The surface this binder covered was mostly a set of strands, with a few adjoining loops, on a calcium-binding protein from Rhizobiaceae (the sequence may be just one domain of it). Hydrophobic side chains lay there among charged and polar ones, and the binder, a nanobody, met them with both its CDRs and its framework.

Target sequence: MANINGNNKANTLRGTSGHDDIEGRGGDDRLFGRGGNDDLEGGDGNDVLDGGGGRNDLEGGLGNDVFIFRKGKTDIDDFGRGNDTVKIDRDLGVDNFRELMALAKSVDGGEDVLIDFGRHELRFEDTKLSDLKASDFDFI

Starting nanobody: QVQLQESGGGLVQAGGSLRLSCAASGSISSDDIMGWYRQAPGKQREFVAISYDGILVPAGSVKGRFTISRDNAKNTVYLQMNSLEPEDTAVYYCNVYKDDVLYWGQGTQVTVSA

Co-folded model of the target and the binder:
């Protein structure tokens, strides 16, 4: 378990296999939670956030952020605050936006979107299905 | 200890292409992070692209024009820059993150003339 804080410059911050809190602050940062249940906050700037495995909470902050999703259960708290992008691993069984949305459903009384891959989940908090566009996603 | 050597910078006309290379010394594994940042005069150092664990992530501002690639056998990361614009003029820095230490190269100048 680690508490890792950047500064207002470009930082690369990599957690442990345990529960980590990672805050990039300002600058164009790269945050990597690895394993465990991690909280990642990019802050200001154009950041890359990869929670890794486990159950992770990600907040991009201001700027144009990139979220990486390959496995586990991830909540993105503020998608669309800026021109954000999600990179989805095709090993999850989807190759395009239409297939991704076929797994999506509105949850929490319409407040959130859950994309359910079975063992893996991607949740967008405070987001309507109509807010998600094909241009928001890259399939890797 | 990791040492980085960038190459491939230079002067190019707008619309042109350049390919940057950065070779790292020492023991680098595929899950170590290699990448590129750039800094124009009077501006903050800006994220350009990273590579780790087989993932290649260009920044949104250069997506579609710049492509990062990596040769793990040579400990080398590349940046293919196409459709260059004067706004891409900057010193381009290679970096490596390994064992909680961030290593920076000395930079290579890219100048894009109108």

All structures and binding effects here were computed rather than measured, so any of them could be mistaken. Numbering runs sequentially along each chain and follows no antibody scheme. Each mutant was built on the current lead, meaning the best design up to that point, and compared with it.

V57M greatly weakened predicted binding to the target. In the starting design, this CDR2 valine rested against the target's V66 and K87. With methionine, the complex could not be modelled reliably, so there were no new contacts to inspect. A longer, more flexible side chain may have fitted poorly where a compact one had sat. The starting design remained the current lead.

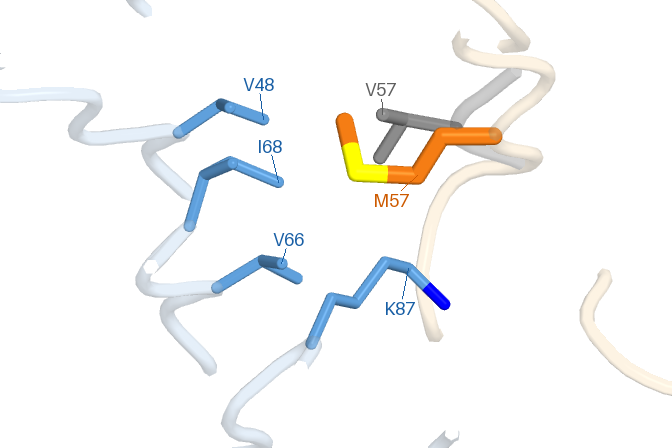
V57M is shown with the old side chain in gray, the new one in orange, and target residues V48, V66, I68 and K87 in blue. Only one of the repeated predictions is pictured each time, with dashes for its possible hydrogen bonds; the text follows the consensus of the predictions, so the two can differ.

After V57W, the binder was predicted to bind far more loosely. The valine's contacts with target V66 and K87 again gave way to an uncertain binding arrangement. Methionine and tryptophan are both hydrophobic and both larger than valine, which suggested that space was limited here. Valine stayed.

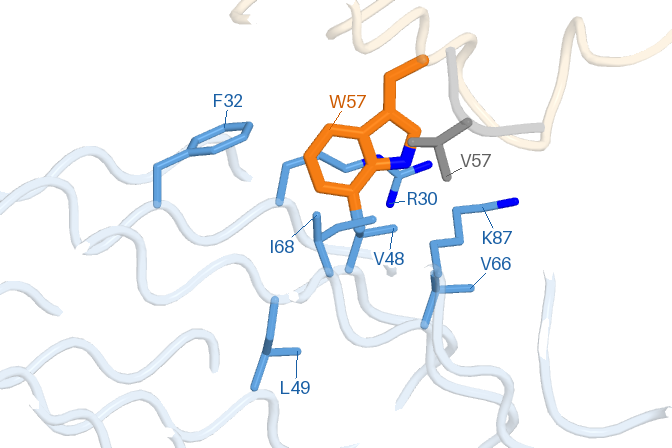
V57W is shown with target residues R30, F32, V48, L49, V66, I68 and K87.

When D31E was introduced into the current lead, computed binding held steady. The CDR1 aspartate had made a backbone hydrogen bond with target R14, whereas glutamate only grazed that arginine. The extra reach of its negative charge produced no salt bridge, and the substitution was not kept.

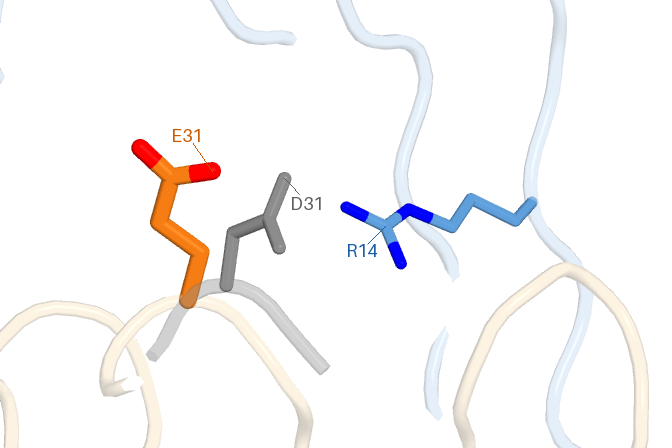
D31E is shown beside target R14.

Basically, D31L moved predicted binding neither up nor down. Leucine removed the charge but preserved the backbone hydrogen bond to target R14. Since acidic and hydrophobic residues did about equally well, the side chain at this position probably contributed little. The current lead kept its aspartate.

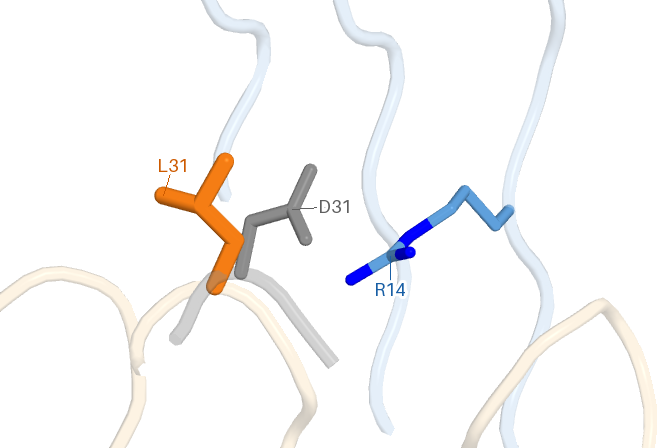
D31L is shown beside target R14.

For P58E, the prediction was an improvement. The CDR2 proline had only brushed target K87, and glutamate made no consistent contact with the target, so the contacts did not explain the gain. Removing proline may have relaxed the backbone next to the binder's V57, or a negative charge may have suited the neighbourhood of the lysine. This mutant became the current lead, and E58 was carried forward.

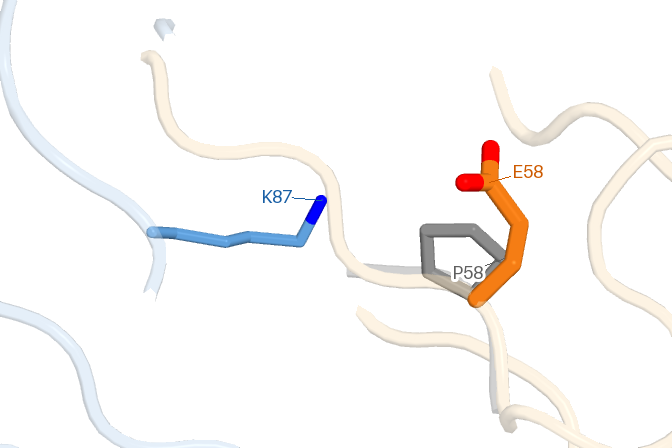
P58E is shown with target K87.

Against the target, the I50E variant performed far worse in the predictions than the current lead. The CDR2 isoleucine had lain against target R30 and V48, and the mutant had no dependable placement. An acid near an arginine can look attractive, but much of an arginine side chain is hydrocarbon. Glutamate probably gave up nonpolar packing while partly burying a charge, and it was dropped.

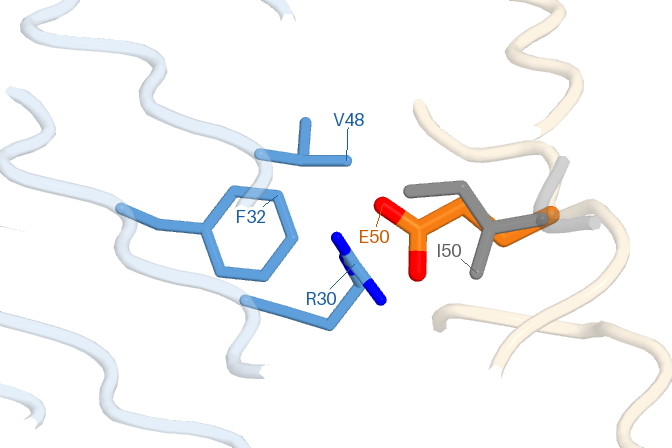
I50E is shown with target residues R30, F32 and V48.

N95V sharply weakened modelled binding. This CDR3 asparagine had formed a hydrogen bond with target R30, something a valine side chain cannot do. No trustworthy complex emerged, so the missing bond was only a plausible cause, and valine's branched shape might also have interfered. Asparagine was retained.

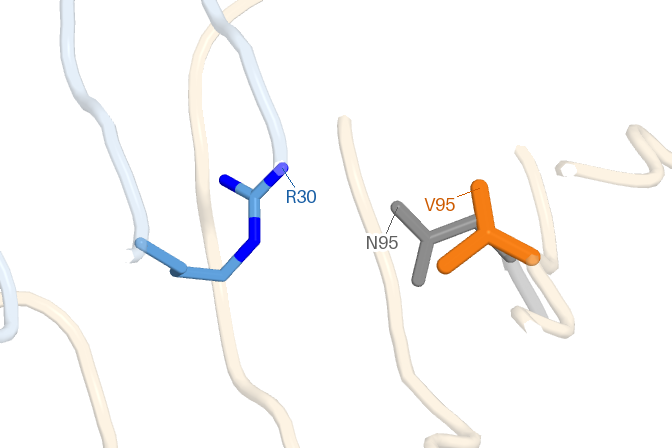
N95V is shown next to target R30.

After G35L, the nanobody was expected to bind more loosely. The CDR1 glycine had been in marginal contact with target R30, and leucine only skimmed that residue and target T12, but the surrounding interface shifted. On the binder, Y37 gained a hydrogen bond to target T12, R45 gained one to the backbone of target A10, and I50 met target F32.

In exchange, the binder's Y37 and F47 lost their backbone-mediated hydrogen bonds with target D28, and its D31 lost the bond to target R14. The added bulk seemed to have nudged the framework away from its usual seat on the target loop, and glycine stayed.

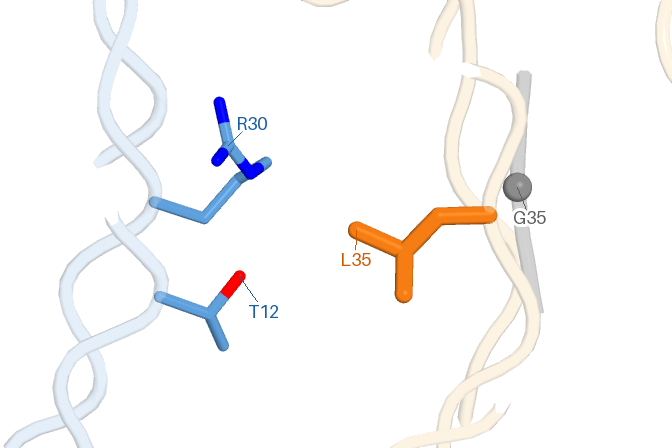
G35L is shown with target residues T12 and R30.

When Y52V went into the current lead, predicted binding declined steeply. The CDR2 tyrosine had pressed against target F32 and D50 while also hydrogen bonding to that aspartate. The valine mutant could not be placed with any certainty. A ring tipped with a hydroxyl suits a spot where an aromatic residue adjoins an acid, and valine presumably served neither partner well. It was discarded.

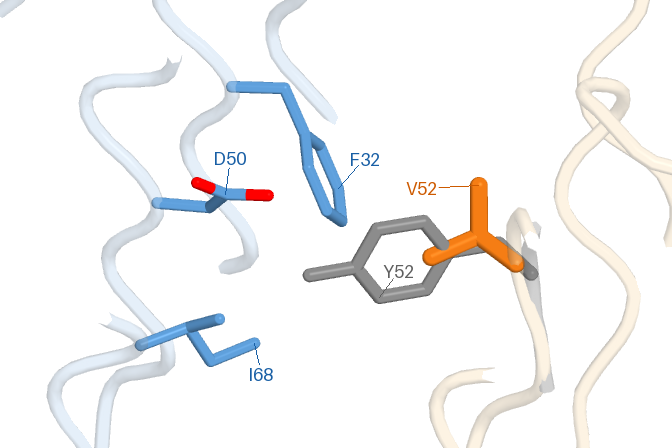
Y52V is shown with target residues F32, D50 and I68.

In effect, L56A pushed computed binding nowhere. Leucine and alanine at this CDR2 position both made only glancing contact with target K87, so trimming the side chain apparently removed little that the interface used. Its sensitive neighbour in the binder, V57, had behaved very differently. The current lead was unchanged.

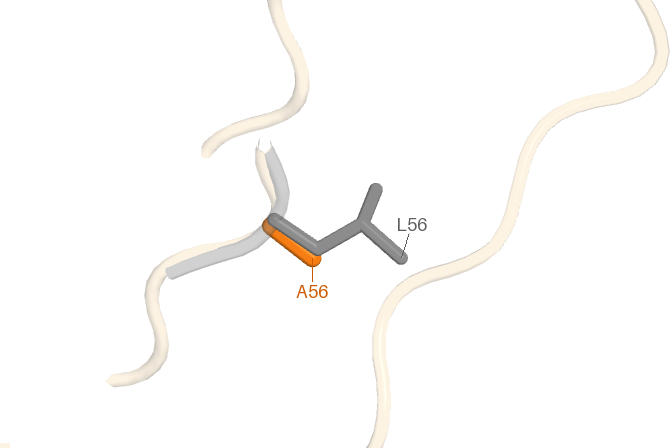
L56A is shown with no target residue near enough to be drawn.

The predicted verdict on Y97L was a setback. Like the CDR3 tyrosine it replaced, leucine sat against target T12 and R14, although the binder's D31 lost its backbone hydrogen bond to that arginine. Having the same partners does not guarantee equally good packing: a flat aromatic ring can lie along an arginine in a way leucine cannot, which may have mattered here. Leucine was not adopted.

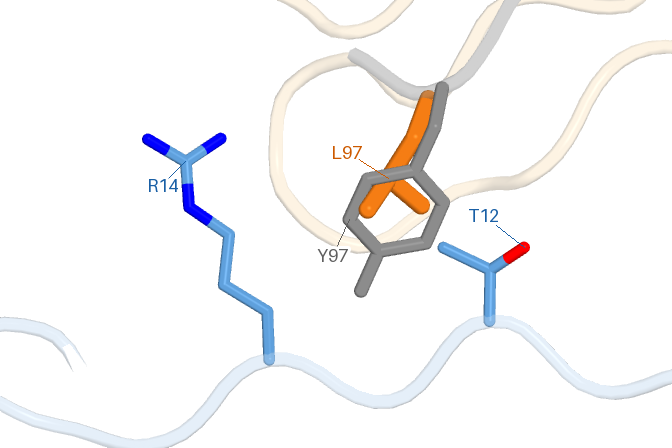
Y97L is shown with target residues T12 and R14.

Against the target, the L56M variant was predicted to perform on par with the current lead, and it was not carried forward. Methionine, like leucine and alanine, scarcely reached target K87. The backbone hydrogen bond between binder D31 and target R14 disappeared here too, at no apparent cost, which made its loss a weak explanation for other results.

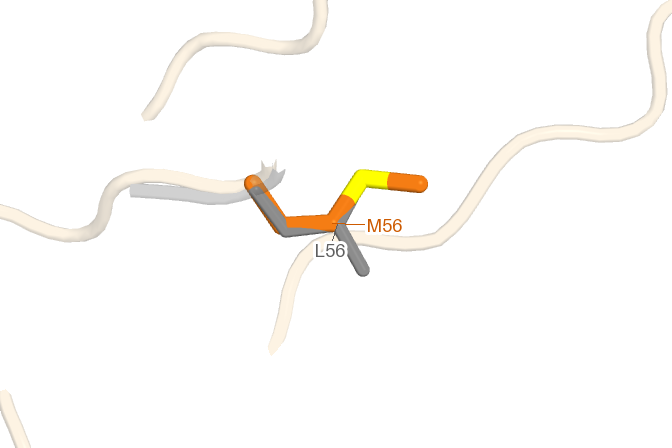
L56M is shown without target residues, as none lay close enough.

I33M weakened predicted binding by a wide margin. The CDR1 isoleucine had leaned on target F32. Methionine kept that contact and extended to target T12 and R14, while the binder's D31 lost its backbone bond to the arginine. These contacts did not account for so large a drop. Perhaps the stiffer, branched isoleucine fitted the phenylalanine better or helped shape the loop, and it stayed in place.

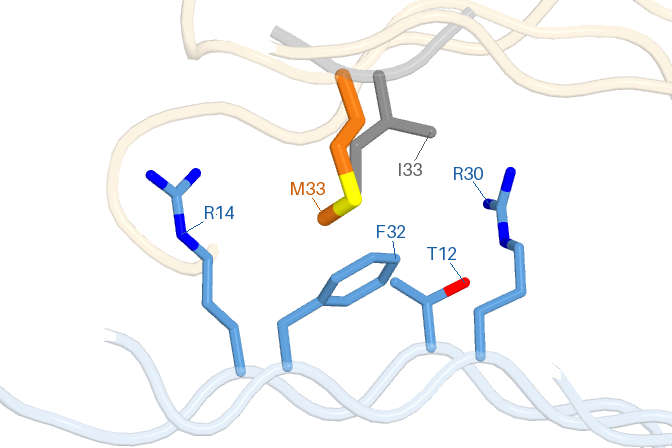
I33M is shown with target residues T12, R14, R30 and F32.

After Y97T, the modelled binder held the target more loosely. Threonine kept the tyrosine's contact with target T12 but no longer reached target R14. That arginine gained a salt bridge with binder D100 and lost its bond to binder D31, and farther away the binder's I55 came off target I68. The new charge pair apparently could not make up for the missing ring, so the substitution was set aside.

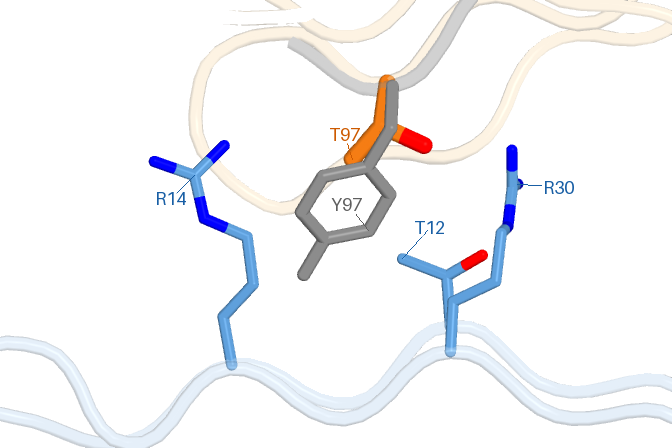
Y97T is shown with target residues T12, R14 and R30.

When Y97V was introduced into the current lead, computed binding declined. Valine likewise touched target T12 without reaching target R14, which again gained the binder's D100 as a partner and lost the bond to its D31. Valine and threonine are similar in shape but differ in polarity, so their shared outcome, together with leucine's, pointed toward loss of the ring as the problem. Valine was not kept.

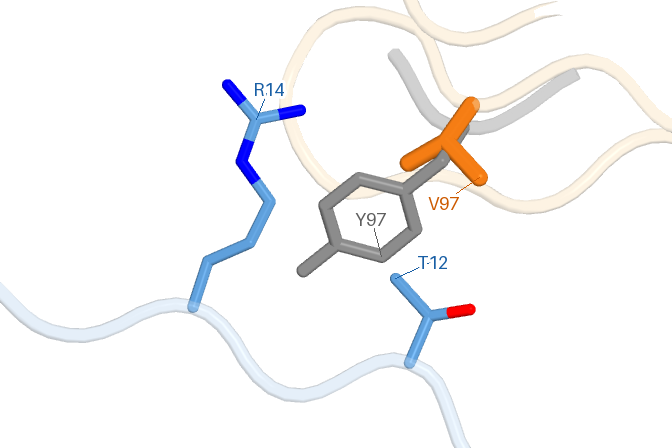
Y97V is shown with target residues T12 and R14.

Basically, I50Y drove predicted binding far downward. Where isoleucine had fitted against target R30 and V48, tyrosine left no credible bound arrangement. With both an acid and a large aromatic faring badly, this site seemed to prefer a moderately sized aliphatic side chain. Isoleucine remained.

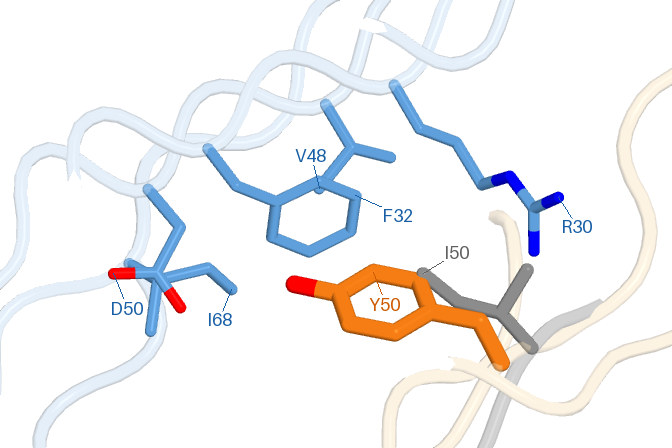
I50Y is shown with target residues R30, F32, V48, D50 and I68.

In summary, Y97F was a predicted improvement. Phenylalanine preserved the tyrosine's packing against target T12 and R14. Elsewhere on the binder, Y37 settled against target D28, D100 formed the salt bridge with target R14, and D31 lost its backbone bond to that arginine.

The same salt bridge had appeared with threonine and valine, so it was not sufficient by itself. A reasonable reading was that removing only the hydroxyl let the arginine pair with the aspartate while keeping a ring beside it. This mutant became the current lead.

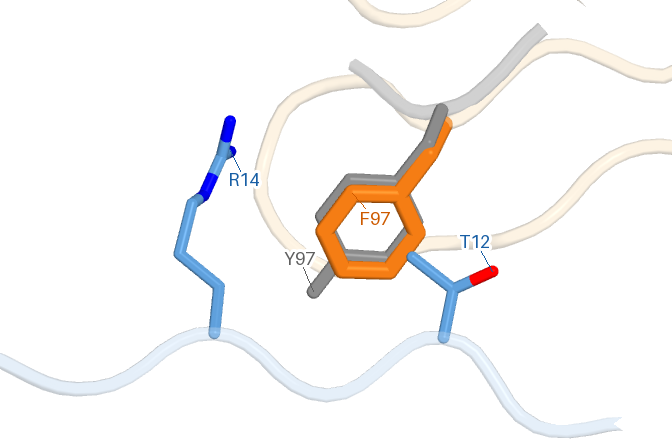
Y97F is shown with target residues T12 and R14.

The best design overall carried P58E and Y97F. It was predicted to bind far better than the starting nanobody, with moderate confidence in the modelled interface.

Final nanobody: QVQLQESGGGLVQAGGSLRLSCAASGSISSDDIMGWYRQAPGKQREFVAISYDGILVEAGSVKGRFTISRDNAKNTVYLQMNSLEPEDTAVYYCNVFKDDVLYWGQGTQVTVSA

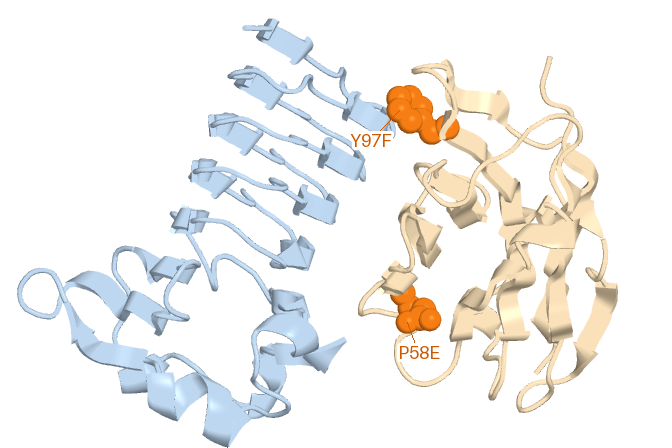
The whole final complex is shown with the target in pale blue, the binder in pale orange, and the side chains changed by P58E and Y97F as orange spheres.

For a binder to this surface, the predictions favored aromatic rings at binder positions 52 and 97: tyrosine against target F32 and D50, and phenylalanine against target T12 and R14, with the binder's D100 pairing with that arginine. They also favored branched aliphatic residues, with binder I33 on target F32, binder I50 on target R30, and binder V57 on target V66 and K87. Near target R30, the preferred binder residues were a hydrogen-bonding asparagine at 95 and a tiny glycine at 35. Glutamate was favored over proline at binder position 58, for reasons the contacts left open.

Other contacts in the final model were never tested by substitution. Framework residues Y37 and F47 covered target D28 and R30, and the binder's Q44 hydrogen bonded to the backbone of target N8. The binder's I55 lay against target R70 and I140, while its D53 and K63 formed salt bridges with target R70 and D138, respectively.

The binder changes to avoid, according to the predictions, were extra bulk at 35 or 57, methionine at 33, an acid or a large ring at 50, valine at 95, and loss of the ring at 52 or 97. Positions 31 and 56 tolerated the substitutions tried but gained nothing from them. Overall, the modelled interface appeared to reward side chains that closely matched their target partners more than side chains that simply reached farther.